Biochemist: What are the molecules, and how does the starting design sit?

The target is a PRC-barrel domain-containing protein from Streptosporangiaceae, possibly one domain of it: MLPGRVLDVSALIDIAVAKTEYSRSIAAMCLFRGGGICIPATGLAAVLSISPISTQVELFELVTTPGVKIDDFTHGKVGEIAEILDGSRDITAGHVVWCARSTKWPILTDRGGELVQYDQHITIDPLP

The starting nanobody, numbered sequentially along its chain, is: QVQLQESGGGLVQAGGSLRLSCAASGHGFSLLVMGWFRQAPGKEREFVGAILWIDGGTSYADSVKDRFTISRDNAKNTVYLEMNNLKPEDTAVYYCAAIVTVRSGAYREEEYDYWGQGTQVTVSS

Predicted complex (target, then binder):
Amino acid sequence: MLPGRVLDVSALIDIAVAKTEYSRSIAAMCLFRGGGICIPATGLAAVLSISPISTQVELFELVTTPGVKIDDFTHGKVGEIAEILDGSRDITAGHVVWCARSTKWPILTDRGGELVQYDQHITIDPLP
Amino acid sequence: QVQLQESGGGLVQAGGSLRLSCAASGHGFSLLVMGWFRQAPGKEREFVGAILWIDGGTSYADSVKDRFTISRDNAKNTVYLEMNNLKPEDTAVYYCAAIVTVRSGAYREEEYDYWGQGTQVTVSS
Repeated sequence: MLPGRVLDVSALIDIAVAKTEYSRSIAAMCLFRGGGICIPATGLAAVLSISPISTQVELFELVTTPGVKIDDFTHGKVGEIAEILDGSRDITAGHVVWCARSTKWPILTDRGGELVQYDQHITIDPLP
Repeated sequence: QVQLQESGGGLVQAGGSLRLSCAASGHGFSLLVMGWFRQAPGKEREFVGAILWIDGGTSYADSVKDRFTISRDNAKNTVYLEMNNLKPEDTAVYYCAAIVTVRSGAYREEEYDYWGQGTQVTVSS
């Protein structure tokens, strides 16, 4: 199976501002080996909304890289994401878990303990 | 600002071995991939192999598979190319290159951000 990752908001920030080297290194590994990167659009929007222009430029360069795909928040997913959330209002958590189910890829995140509460079968790749 | 310096090139007889080194130096960078390319006289520069910095995973061109080995020393920011069972057709200038931004792959020279000056390898019959 080709390696892939779903990027949570914390991984997007890590890549864009180089908080650590980890998220960039994992992304490079996935793309080097012919796998892919999935970015939930809701998480991307959340990060962009609080980011300075320099960070927004870095995120734009990431999302335009071949092998990196933005997963749109479409009408067809709304019911499943609402079911995942089960009363939570954390839309970015629901969307990232949905992407992990769909791709079967690990989620690169600093909140794995929280995310597994939504679905115990997802795989977490924790940020250091 | 990454500077790459190759070393270890020279003249070697067919069937022999040679080890190239490439040290990366500079400020404000994270190595993601280090690669080796070569350019024979009158030919286009071609991919030889690459190594992922995070876990040491490697990939090689078919023409050098099983004869060349890439390794790294994280502490020295140095990549190595061990070339065994050398053939006259391996004669080329060998270039070290580095990827420091997220790219779609590592097989094409346009994916690499920084390049060394090259080191000559000549394999005599």

Structural biologist: All structures and outcomes here are computed predictions for the interface, not measurements. The nanobody lies along the target's helical stretch from E21 to R33. Its V33, L52, S59 and A106 gather around target F32, while D55 forms a salt bridge with target R33. Binder S30, L32 and I54 cover the helix's earlier turns, and V102 and S104 reach target L62 and P66, respectively. Mutations are always in the binder.

Biochemist: What does A50D+L52G do in CDR2?

Structural biologist: It is predicted to bind far worse, with no reliable pose. L52 rests on target A28, M29 and F32, and A50 grazes F32. Removing leucine and placing a charge beside an aromatic ring could both hurt.

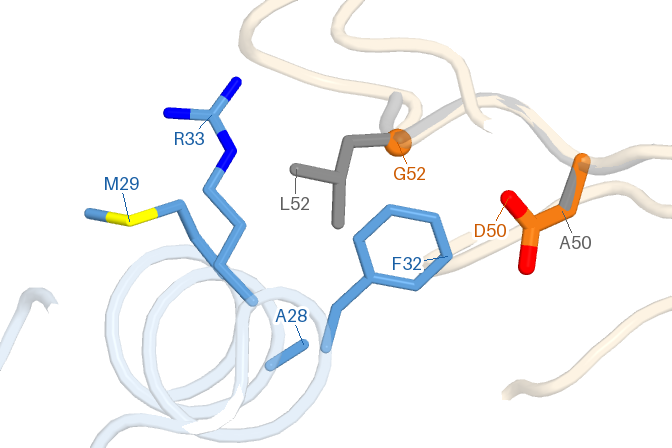
A50D+L52G overlaid on the earlier pose near target A28, M29, F32 and R33, with old side chains gray, new ones orange and target residues blue. Throughout, dashed lines are the polar contacts of just the one model drawn; the description keeps to bonds found in a majority of the models.

Biochemist: And L32E+I54N, spanning CDR1 and CDR2?

Structural biologist: The predicted effect is strongly negative, and the placement becomes uncertain. L32 covers target R24, S25 and A28, and I54 covers S25 and I26. Polar replacements probably suit this close packing poorly.

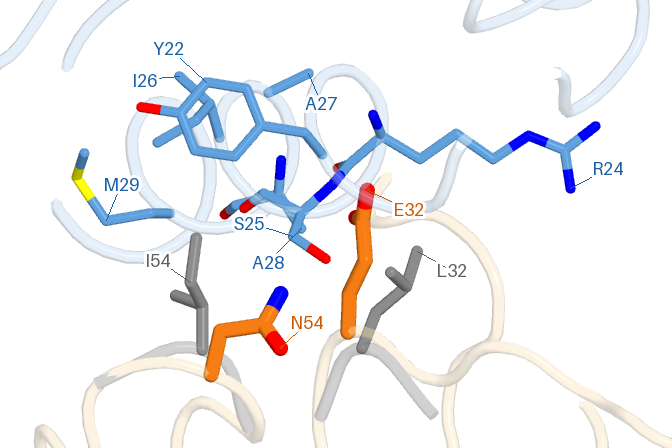
L32E+I54N overlaid on the earlier pose near target R24, S25, I26 and A28.

Biochemist: How about V33F+R103I?

Structural biologist: That comes out far behind in the prediction, without a dependable pose. V33 meets target F32, where another ring may not fit. CDR3's R103 only brushes target L31 and T65, but its loss could matter too.

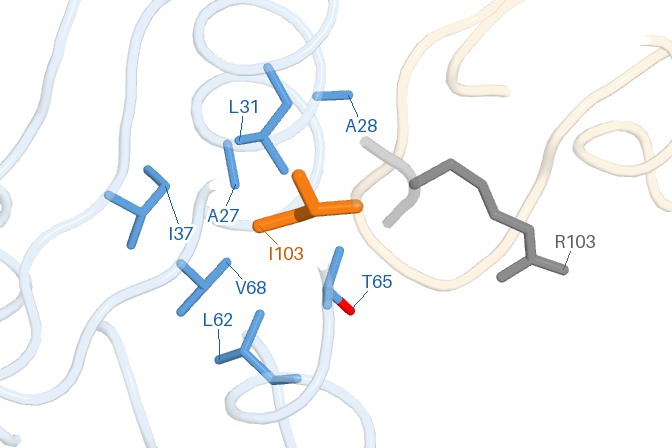
R103I overlaid on the earlier pose near target L31, L62 and T65.

Biochemist: What about V102T+R103S in CDR3?

Structural biologist: It is expected to reduce affinity sharply, and no clear pose emerges. V102 nestles against target R24, A27 and L62. Threonine keeps that shape but adds a hydroxyl, perhaps unwelcome there, though R103S may share the blame.

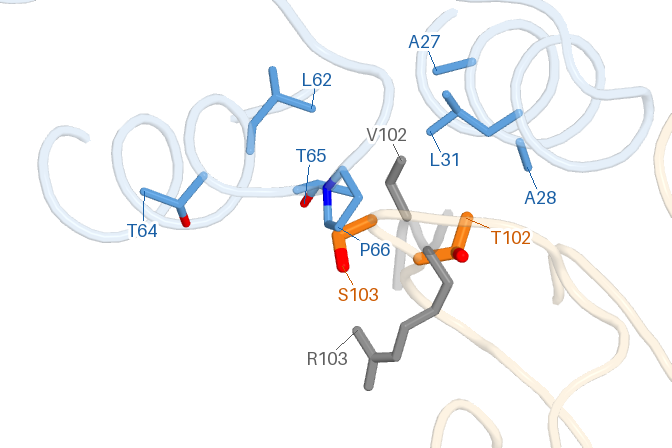
V102T+R103S overlaid on the earlier pose near target A27, L31, L62 and T65.

Biochemist: And V33A alone?

Structural biologist: The prediction is essentially unchanged, so the baseline stays. Alanine still touches target F32, and binder I99 joins it, perhaps offsetting the lost contacts of L52 with target M29 and V102 with target A27.

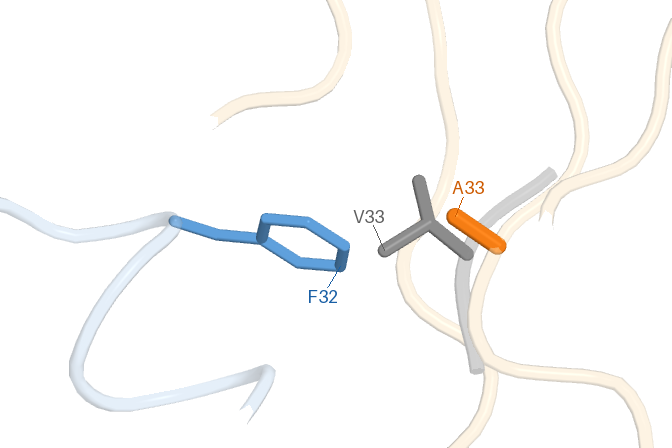
V33A beside target F32.

Biochemist: How does V102L+R103N fare?

Structural biologist: It is predicted to diminish binding greatly, leaving the pose unresolved. Leucine is hydrophobic but branches farther out than valine, so it may fit poorly by target A27 and L62. Again, replacing R103 confounds the reading.

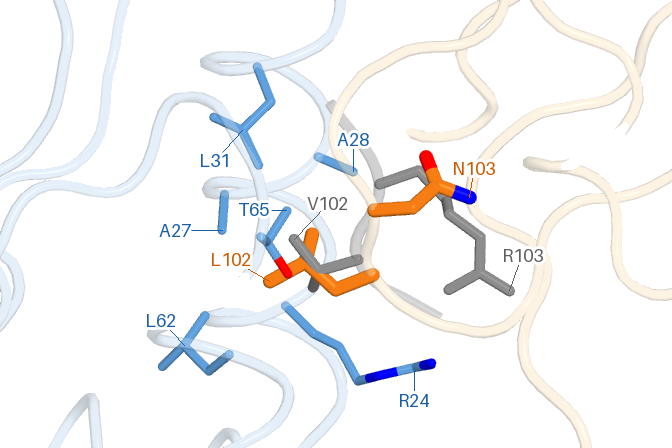
V102L+R103N near target R24, A27, L31 and L62.

Biochemist: And T101R+V102I?

Structural biologist: This mutant comes out far ahead in the prediction and becomes the baseline. T101 has no stable contact, whereas arginine forms salt bridges with target E58 and E61. I102 keeps target R24 and L62 and trades A27 for I15. Charge pairing and fuller hydrophobic packing may both contribute.

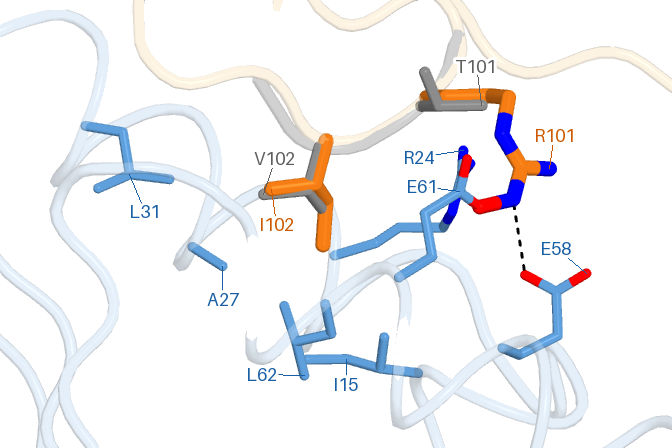
T101R+V102I among target I15, R24, E58, E61 and L62.

Biochemist: What does S30P+V100L do?

Structural biologist: It is predicted to bind much worse. Proline still touches target E21 and gains a backbone hydrogen bond to R24, but loses serine's hydrogen bond to E21. L100 keeps valine's backbone bond to target R24. The lost bond or a stiffer CDR1 might contribute, but leucine isn't cleared.

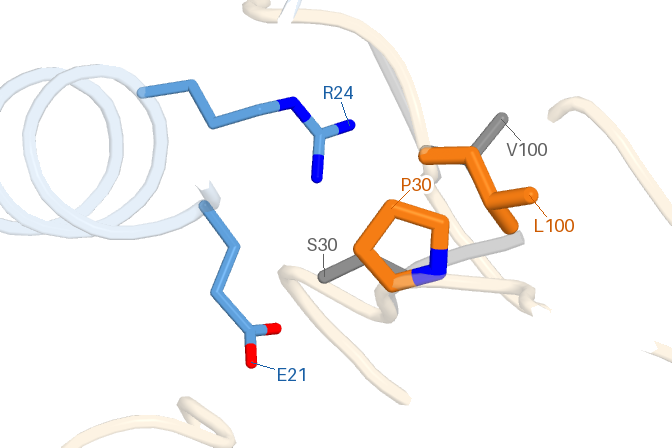
S30P+V100L near target E21 and R24.

Biochemist: And S30Y+S104H?

Structural biologist: The predicted effect is negative. Tyrosine lies against target E21 without serine's hydrogen bond. H104 keeps the contact with target P66 and adds a hydrogen bond to its backbone, while binder L52 and S59 pick up target R33 and F32, respectively. Those gains leave the decline largely unexplained.

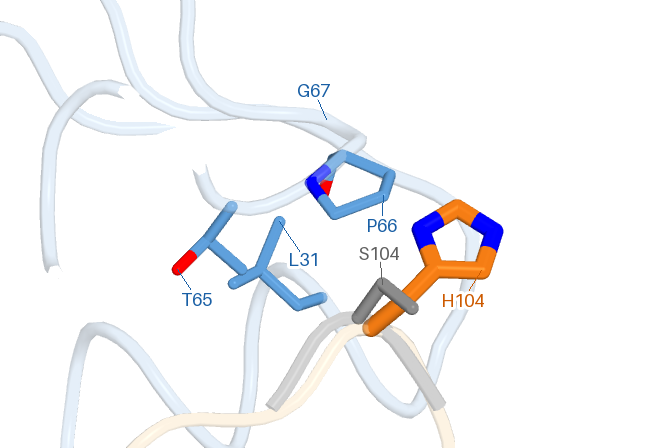
S104H near target T65 and P66.

Biochemist: What about V33I?

Structural biologist: It is expected to enhance affinity, and it joins the baseline. Isoleucine meets target F32 as valine does, and its extra carbon plausibly makes a snugger fit, even though binder I54 loses touch with target M29.

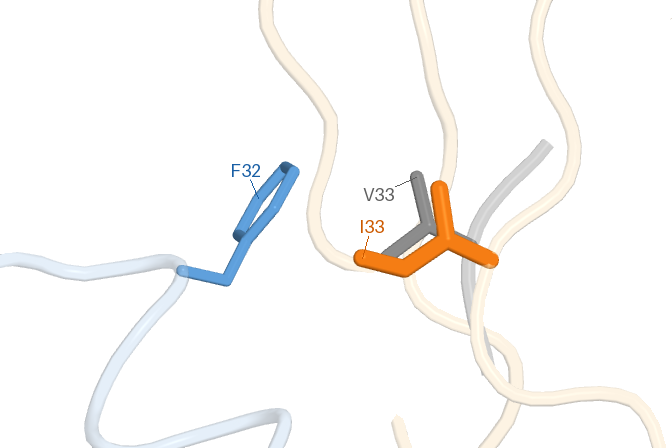
V33I beside target F32.

Biochemist: How does V100N+I102T compare?

Structural biologist: It falls far behind in the prediction, with no trustworthy pose. In the baseline, V100's backbone bonds to target R24, and I102 sits against I15, R24 and L62. Threonine is smaller and more polar, probably a poor match, although asparagine could also disturb the loop.

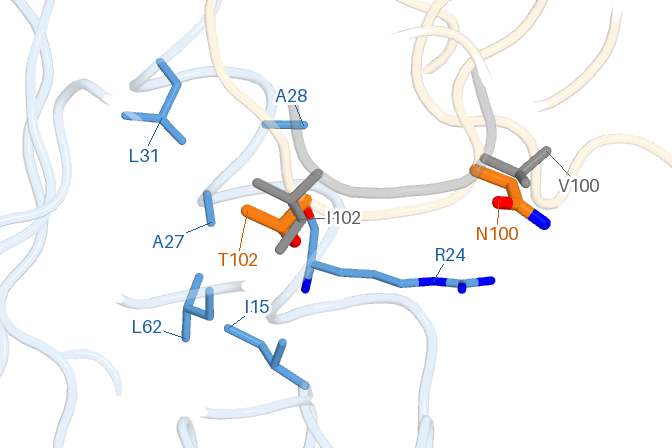
V100N+I102T near target I15, R24 and L62.

Biochemist: And T58I+I102L?

Structural biologist: Predicted binding is much worse. CDR2's position 58 loses its glancing contact with target F32. L102 meets target A27, A28 and L31 instead of I15, R24 and L62. That shift suggests shape matters as well as hydrophobicity, though the mutations aren't separated.

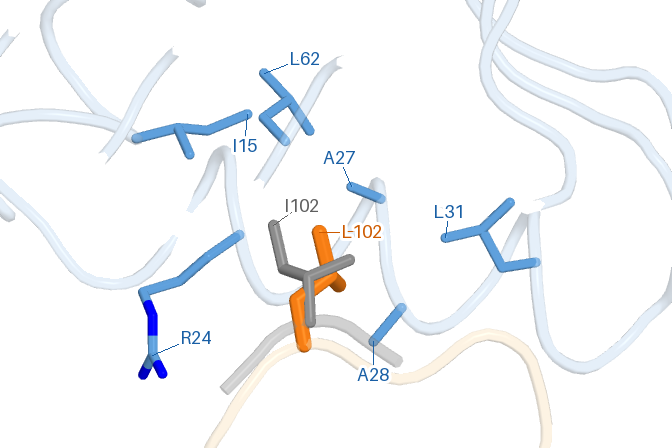
I102L among target I15, R24, A27, A28, L31 and L62.

Biochemist: What happens with L52M+R101G?

Structural biologist: The predicted effect is heavily negative, and the pose is in doubt. Glycine cannot make the salt bridges to target E58 and E61. Flexible methionine may also replace leucine imperfectly against target M29, F32 and R33.

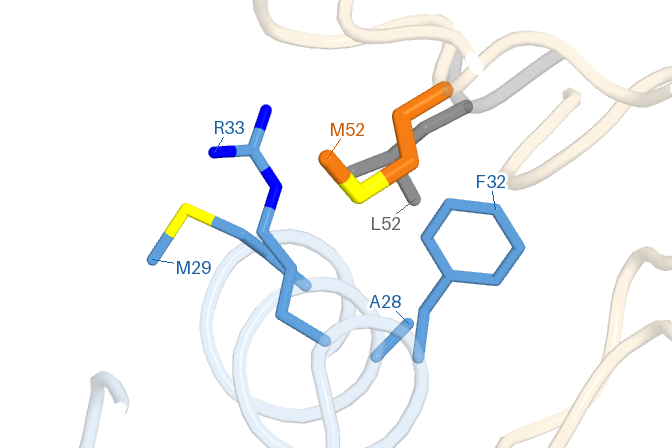
L52M near target M29, F32 and R33.

Biochemist: And G57L in CDR2?

Structural biologist: It is predicted to diminish binding substantially. Glycine skims target F32 and R33, whereas leucine presses on both, and binder I54 loses target I26. The bulk may displace the loop, or the turn may need glycine's flexibility.

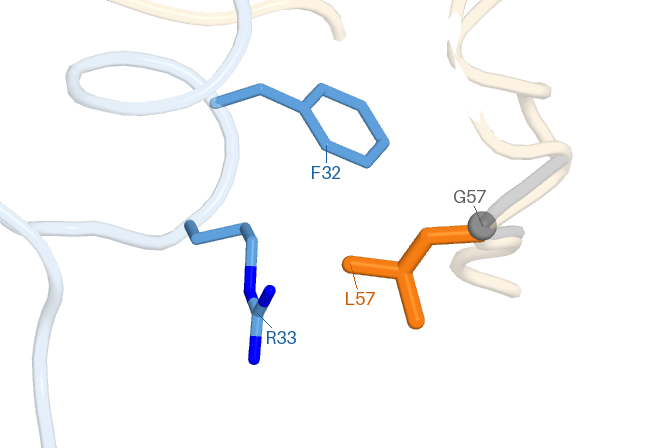
G57L beside target F32 and R33.

Biochemist: What about R101S?

Structural biologist: That is expected to reduce affinity greatly. The salt bridges to target E58 and E61 vanish, and serine only grazes R24. As a lone mutation, it shows how much the baseline's prediction depends on this arginine.

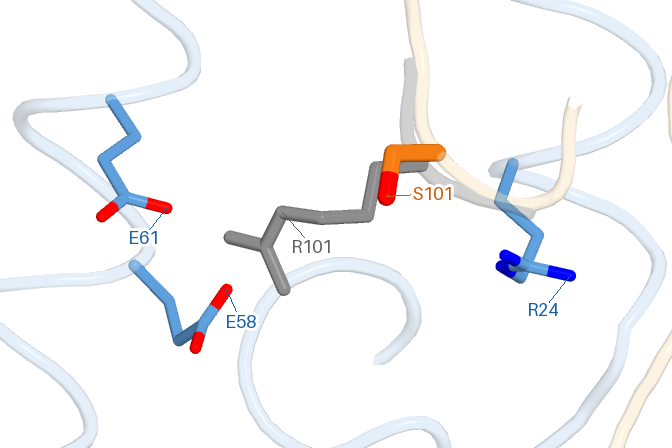
R101S near target R24, E58 and E61.

Biochemist: And S30H+Y107E?

Structural biologist: It is predicted to boost binding and becomes the baseline. Histidine stays against target E21 and hydrogen-bonds to S25. Binder I102 gains target A27, while the backbone bonds from positions 30 and 100 to target R24 disappear. CDR3's position 107 has no lasting contact either way, so histidine is the more visible explanation, but glutamate could act indirectly.

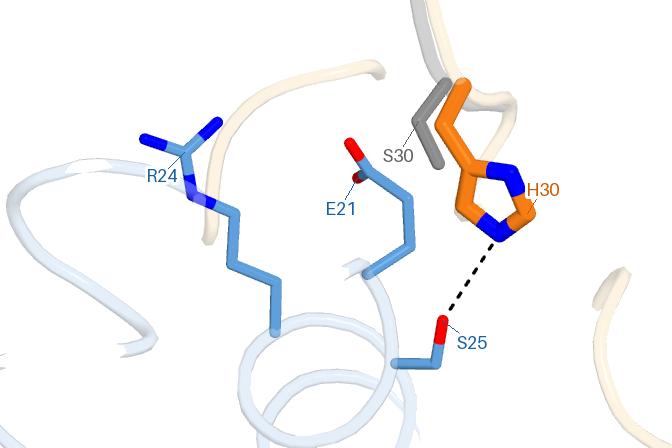
S30H near target E21, R24 and S25.

Biochemist: How does I102W do?

Structural biologist: It is predicted to bind far worse, without a credible pose. Isoleucine fits among target I15, R24, A27 and L62, a space probably too tight for tryptophan.

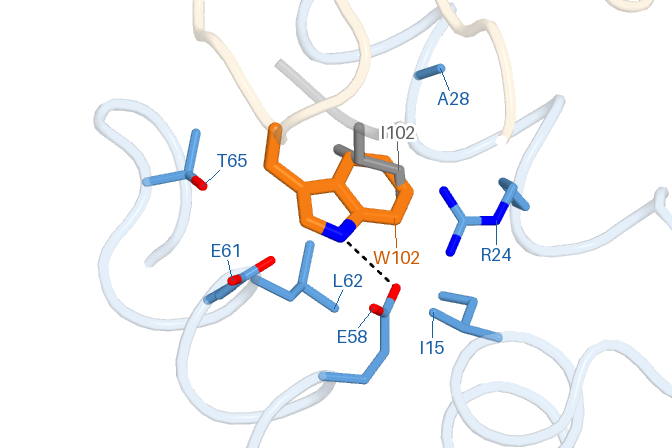
I102W near target I15, R24 and L62.

Biochemist: And L32P+R101Q?

Structural biologist: It comes out far behind in the prediction, with no settled placement. Proline removes the leucine covering target R24, S25 and A28 and may distort CDR1. Glutamine lacks the charge to pair with target E58 and E61. Either could suffice.

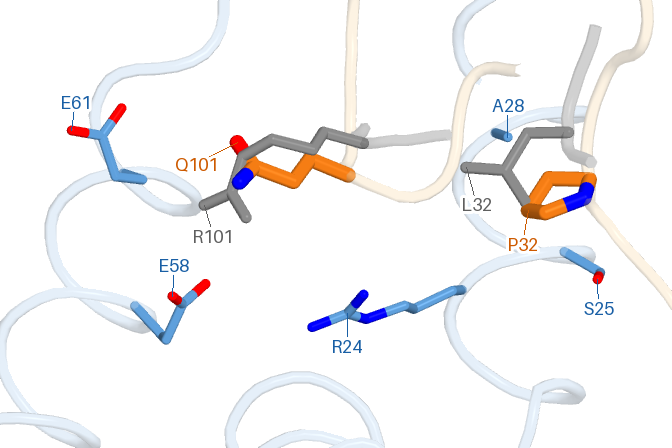
L32P+R101Q near target R24, S25, A28, E58 and E61.

Biochemist: Which design is best overall?

Structural biologist: The one carrying S30H+V33I+T101R+V102I+Y107E. It is predicted to bind far better than the start, and its interface is modelled with confidence.

Its sequence is: QVQLQESGGGLVQAGGSLRLSCAASGHGFHLLIMGWFRQAPGKEREFVGAILWIDGGTSYADSVKDRFTISRDNAKNTVYLEMNNLKPEDTAVYYCAAIVRIRSGAEREEEYDYWGQGTQVTVSS

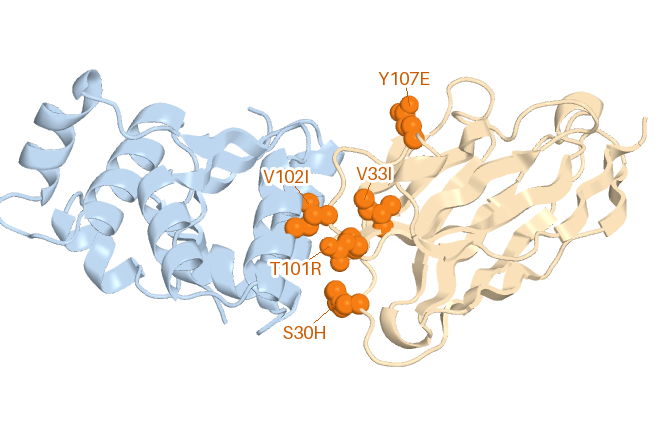
The final complex, with the target pale blue, the binder pale orange and side chains that differ from the start as orange spheres.

Biochemist: So what does this target want from a binder?

Structural biologist: The predictions favor hydrophobic packing along the helix, flanked by charge pairs. On the binder, that means arginine at 101 for target E58 and E61, and isoleucine at 102 for the patch around target I15 and L62. Isoleucine at 33 suits target F32, and histidine at 30 appears to suit E21 and S25. The best design also keeps L32, L52 and I54 on the helix, and D55 paired with target R33.

The predictions argue against serine at 101, tryptophan at 102 and leucine in place of G57. Less certainly, since the evidence comes from paired mutations, they discourage polar residues at 32, 54 or 102, leucine at 102, and replacing L52 or R103.